A tryptophan on one of the target's helices was the most distinctive residue of this site, which also took in an aromatic patch on the strands and loops carrying prolines and aspartates. The target was a divalent cation tolerance protein from Actinomycetes, and the binder was a nanobody (VHH). Every structure and every effect on binding was computed, not measured.

Target sequence: MDTEVVEVVVTGPDAGWLAGYTRTLVEERLAACGHQLTAIRSVYRWEGAVHDDPEARVALHTRRSLVPALVARTRELHPYDVPCVLAVPVVGGDPDYLRWVLTETREPETREPETREPETGDP

Starting nanobody: QLQLVESGGGLVQAGGSLRLSCTASGSTSPVGWFRQGPGKEREFVAYINKKGDTTYYADSVKGRFTISRDNAKNTLYLQMNSLKSEDTAVYYCAANLEGRPFGLVWGKGTRVTVSS

Residues were numbered sequentially along each chain, not by an antibody scheme. At the start, the nanobody's F34, F44, Y47, N49, T54 and Y56 met the target around D14, W17 and the stretch from E76 to P79. Its third binding loop, through G99, R100, P101, F102 and L104, reached target Y44, W46, P13 and the segment from Y80 to C84. Each trial was compared with the baseline, meaning the best design up to that point.

Trial 1 combined T54→A, P101→A and L104→K in the nanobody. T54 had rested against target L77, P101 against target W46 and V82, and L104 against target P13 and Y80. Predicted affinity fell steeply, and the variant could not be placed reliably on the target. Trimming side chains while putting a charge into a nonpolar contact probably cost too much packing, though no single mutation could be blamed.

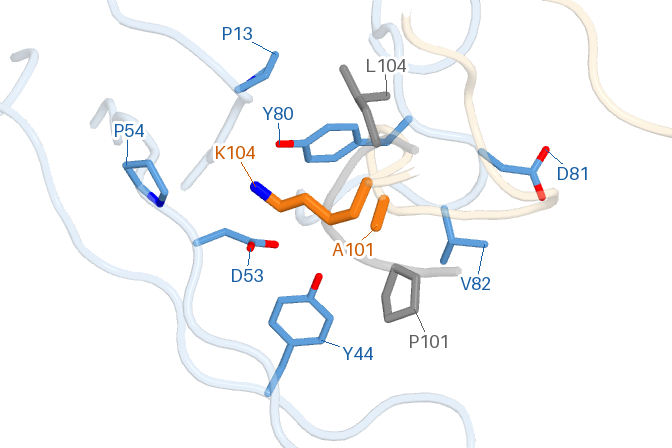
P101→A and L104→K, overlaid on the earlier design's pose near target P13, Y80 and V82, with old side chains gray, new ones orange and target residues blue. Dashes in these pictures mark polar contacts in a single prediction; the description keeps to bonds found in a majority of the models.

Trial 2 made N49→R, replacing an amide that had hydrogen-bonded to the backbone of target E76. Predicted affinity was lower, and no dependable binding pose emerged. Arginine might seem a natural partner for a glutamate, but the original bond was to the main chain, at a distance that probably suited a short side chain.

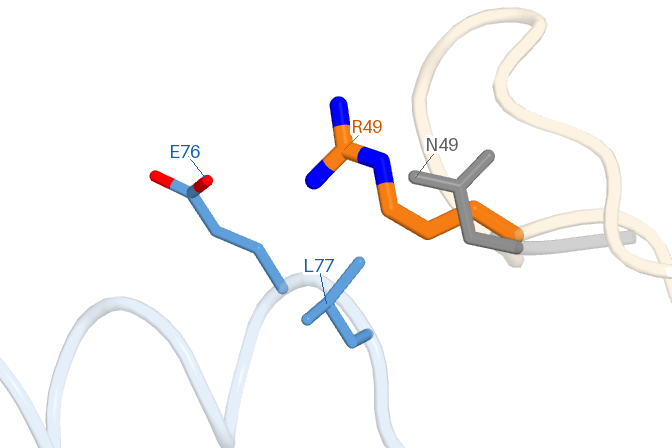
N49→R beside target E76 and L77.

Trial 3 tested G99→P, at a glycine whose backbone had hydrogen-bonded to target D81. The result was a large fall in predicted affinity, with the complex left uncertain. Proline has no backbone NH to donate and restricts the chain's angles, and either property could have disrupted this part of the loop.

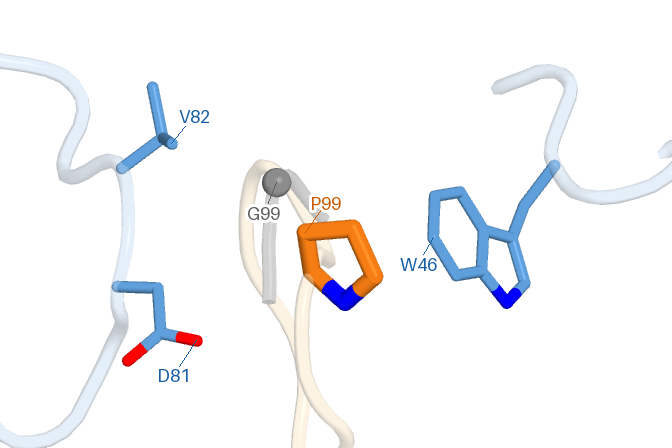
G99→P near target W46, D81 and V82.

In trial 4 the mutation was R100→G. The arginine had hydrogen-bonded to target Y44, lain against target W46 and paired its backbone with that of target V82. Predicted affinity fell, and the nanobody's position was unresolved. Both the missing side chain and a more flexible loop were plausible causes.

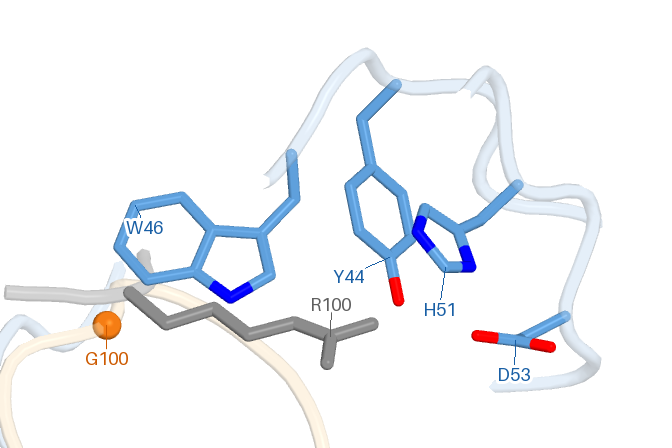
R100→G among target Y44, W46, H51 and D53.

Trial 5 made R100→S, at the same arginine that touched target Y44, W46 and V82. Again predicted affinity was lower, without a trustworthy pose. Since serine lacks glycine's unusual flexibility, the two trials together suggested that the long arginine side chain itself mattered.

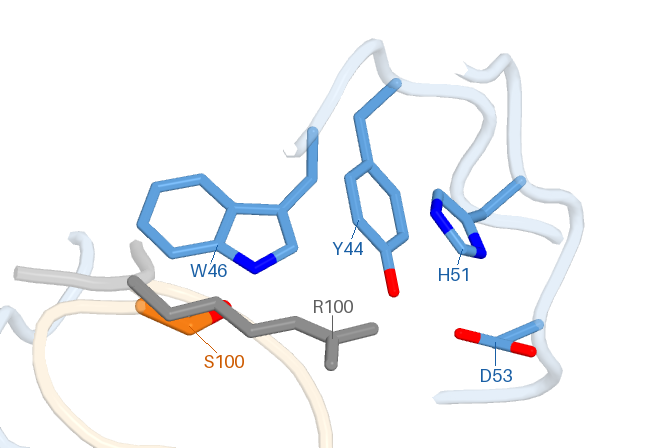
R100→S among target Y44, W46, H51 and D53.

Trial 6 introduced G99→V where the nanobody's backbone had bonded to target D81. Predicted affinity fell, and no clear binding arrangement was found. Valine keeps the NH that proline lacks, so the position probably also needed glycine's small size or its freedom of backbone angles.

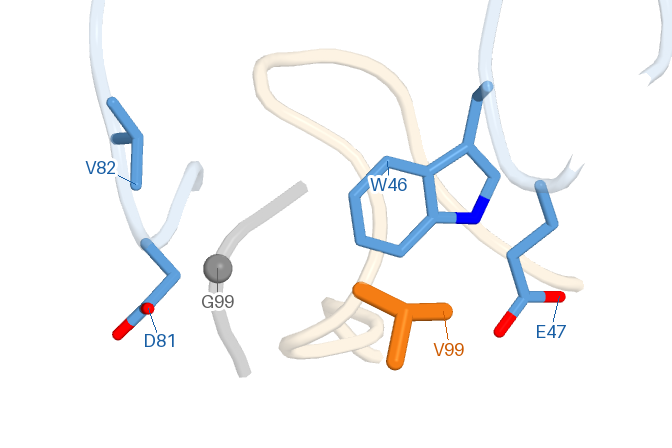
G99→V, overlaid on the earlier design's pose near target W46, D81 and V82.

Trial 7 tested N96→S, at an asparagine that had only grazed target P79, Y80 and D81. Predicted affinity rose, and this variant became the baseline. The serine hydrogen-bonded to the backbone of target P79 and settled against target Y80, while binder F102 gained contact with target S42. The shorter polar side chain probably fitted more closely against the target's loop.

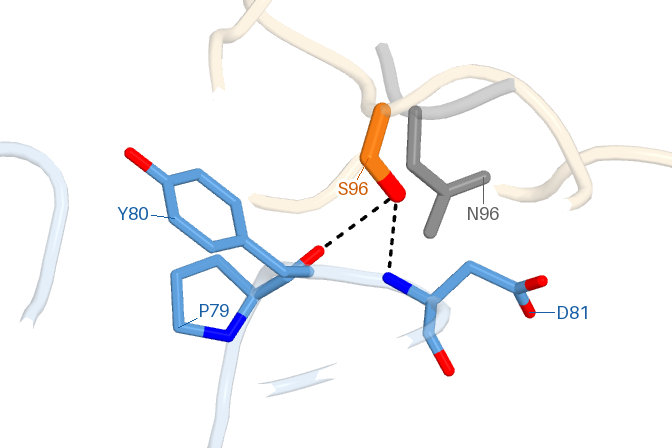
N96→S beside target P79, Y80 and D81.

Trial 8 made Y56→M. In the baseline, this tyrosine lay along target G20, Y21 and T24 and hydrogen-bonded to T24. Predicted affinity was essentially unchanged, so the tyrosine stayed. Methionine covered target W17, G20 and Y21, and binder S96 lost its bond to target P79. Apparently neither the ring nor its hydroxyl was essential here.

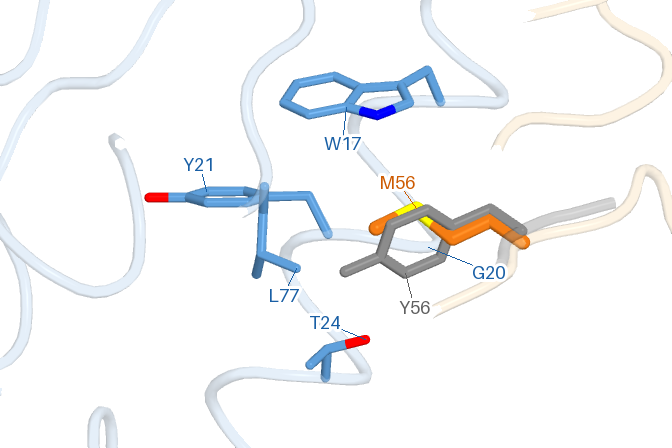
Y56→M near target W17, G20, Y21 and T24.

In trial 9, L104→M replaced the leucine nestled against target P13 and Y80. Predicted affinity was lower. Methionine kept those neighbors and also reached target P79, so the contacts alone did not explain the loss. A branched, less flexible leucine may simply have matched the surface better.

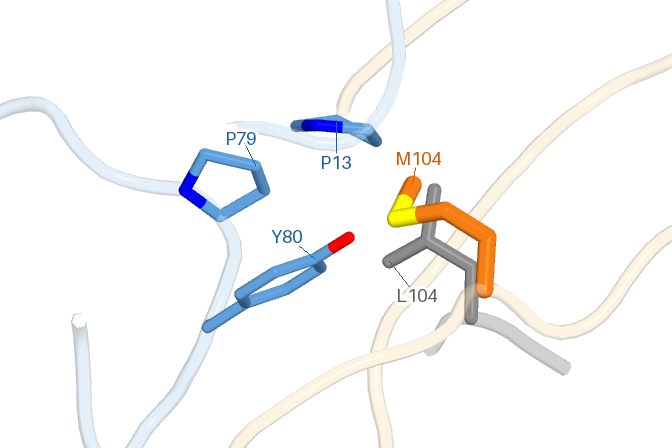
L104→M against target P13, P79 and Y80.

Trial 10 combined R100→M, F102→L and G103→W. R100 had engaged target Y44 and W46. F102 had touched target S42, Y44 and E55, with a backbone hydrogen bond to Y44, and the backbone of G103 had bonded to target Y80. Predicted affinity was far lower, and the complex could not be modelled with confidence. Losing arginine fitted the earlier results, and a bulky tryptophan may have crowded the loop, but the effects were not separable.

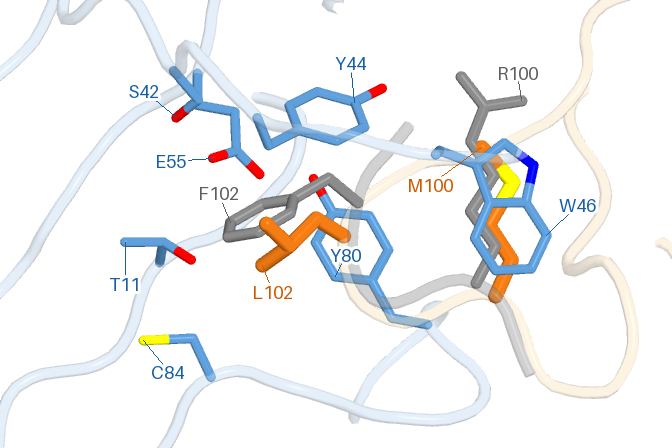
F102→L and R100→M near target S42, Y44, W46 and E55.

Trial 11 tested T54→I, at the threonine touching target L77. Predicted affinity held about level, and the baseline was kept. Isoleucine leaned on the same leucine, suggesting that a more hydrophobic side chain had little extra surface to bury.

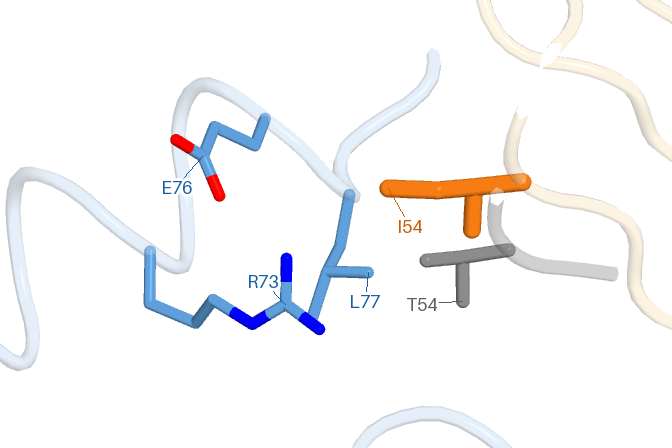
T54→I near target R73, E76 and L77.

Trial 12 made F102→V, at the residue that had contacted target S42, Y44 and E55 and bonded to Y44 through its backbone. There was no appreciable change in predicted affinity, and the mutation was not retained. Valine still touched target Y44 and E55 but lacked the hydrogen bond, and binder Y47 lost a bond to the backbone of target H78. Despite its many neighbors, the phenyl ring seemed to contribute little overall.

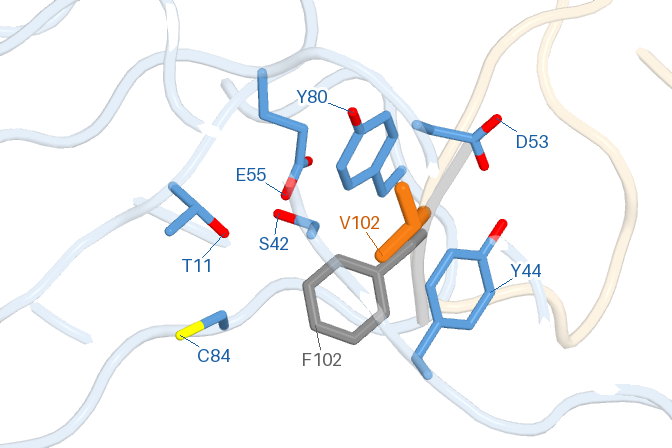
F102→V near target S42, Y44 and E55.

Trial 13 introduced N49→K at the asparagine bonded to the backbone of target E76. Predicted affinity fell. Lysine lay against E76 and bonded instead to the backbone of target R75, while binder V31, F44 and Y47 lost their packing with target P79, G16 and W17, respectively. As with arginine, a long cationic side chain may have pushed the neighboring surfaces apart.

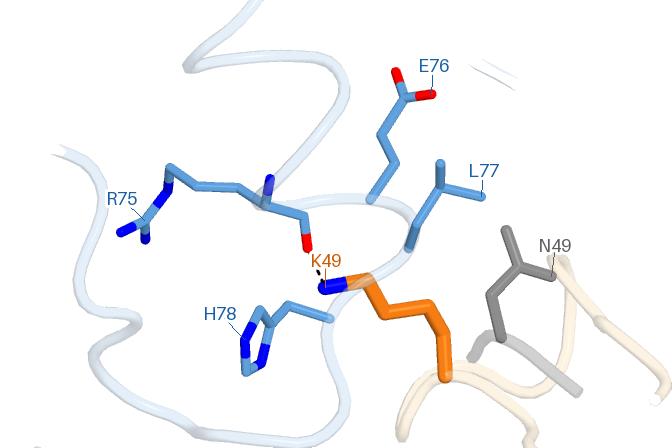
N49→K beside target R75, E76, L77 and H78.

In trial 14, E98→K reversed the charge of a residue in only glancing contact with target W46 and D81. Predicted affinity was higher, and K98 joined S96 in the baseline. Lysine's contacts were just as faint, and binder Y47 lost its bond to the backbone of target H78, so direct contacts did not account for the gain. The likely reason was electrostatic, since charges act at a distance and a positive one had replaced a negative one near target D81.

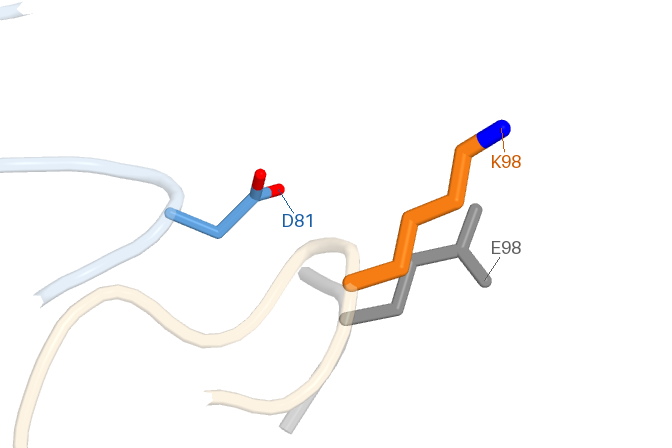
E98→K near target D81.

Trial 15 combined S96→N, K98→D and G99→S. S96 had bonded to the backbone of target P79, K98 had brushed target W46 and D81, and the backbone of G99 had bonded to D81. Predicted affinity fell sharply. The new residues at 96 and 99 kept those hydrogen bonds, but the aspartate sat close to the likewise negative target D81. Repulsion was a plausible contributor, although undoing the earlier gain at 96 and losing the glycine could also have mattered.

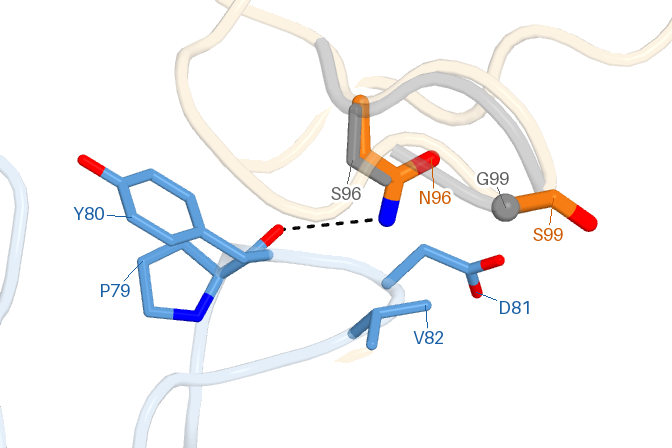
S96→N and G99→S along target P79, Y80, D81 and V82.

Trial 16 brought together Y47→N, Y56→A and F102→G. Y47 had rested on target W17, L77 and P79 and bonded to the L77 backbone. Y56 had touched target W17, G20 and Y21 and bonded to target T24, and F102 had contacted target S42, Y44, E55, Y80 and C84. Predicted affinity rose, and all three mutations entered the baseline.

The new asparagine kept the bond to target L77 and added one to target W17, whereas A56 made no lasting contact and G102 only skimmed the surface. Elsewhere, binder F34 reached target P13 and binder L97 reached target W46. Binder F44 gained a backbone hydrogen bond to target D14 and lost contact with target G16. Removing bulky rings may have let the nanobody seat differently, but the gain could be credited only to the combination.

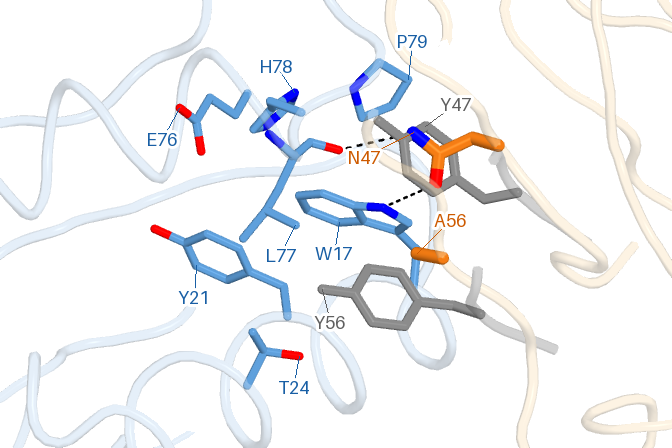
Y47→N and Y56→A near target W17, Y21, T24, L77 and P79.

Trial 17 combined V31→A, N47→R and S96→N. V31 had sat against target P79, N47 had bonded to target W17 and the L77 backbone, and S96 now only brushed target P79 and D81. Predicted affinity was much lower, with no reliable pose. Arginine may have been too long for the asparagine's niche, although reduced packing at 31 and the reversion at 96 were also candidates.

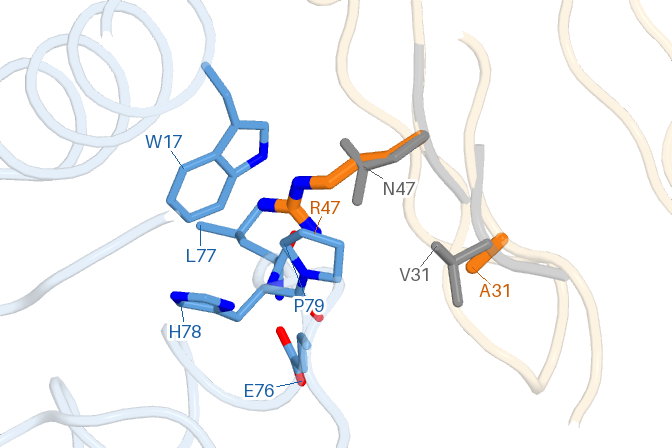
N47→R and V31→A, overlaid on the earlier design's pose near target W17, L77 and P79.

The best design overall came from trial 16. It carried Y47→N, Y56→A, N96→S, E98→K and F102→G, its predicted affinity was far higher than the starting nanobody's, and its interface was modelled with confidence.

Final nanobody: QLQLVESGGGLVQAGGSLRLSCTASGSTSPVGWFRQGPGKEREFVANINKKGDTTAYADSVKGRFTISRDNAKNTLYLQMNSLKSEDTAVYYCAASLKGRPGGLVWGKGTRVTVSS

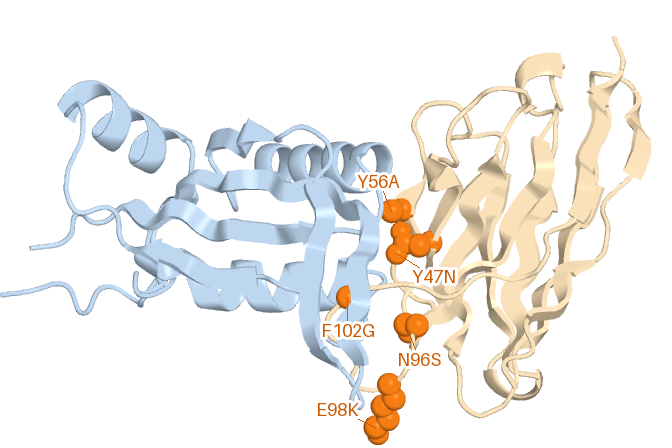
The whole final complex, with the target pale blue, the binder pale orange and the side chains that differ from the start as orange spheres.

Against this target, the predictions favored a binding loop with glycine at 99, bonding through its backbone to target W46 and D81, and arginine at 100. In the final model, that arginine hydrogen-bonded to target Y44 and H51, lay against W46, formed a salt bridge with D53 and paired its backbone with V82. Nearby, the preferred binder residues were a small polar serine at 96, a positive lysine at 98, and leucine at 104 against target P13 and Y80. Binder L97 and P101 covered target W46, and binder V31, F34 and F44 covered target P79, P13, D14 and W17, though none of these was tested alone.

Around target W17 and L77, the predictions favored short hydrogen-bonding side chains on the binder: asparagine at 47, in company with small residues at 56 and 102, and asparagine at 49, even though it made no steady contact in the final model. Position 54 accepted threonine or isoleucine, and aromatic rings at 56 and 102 appeared dispensable. The changes to avoid were long cationic residues at 49, proline or valine at 99, a shortened side chain at 100, methionine at 104, and a negative charge at 98 beside target D81.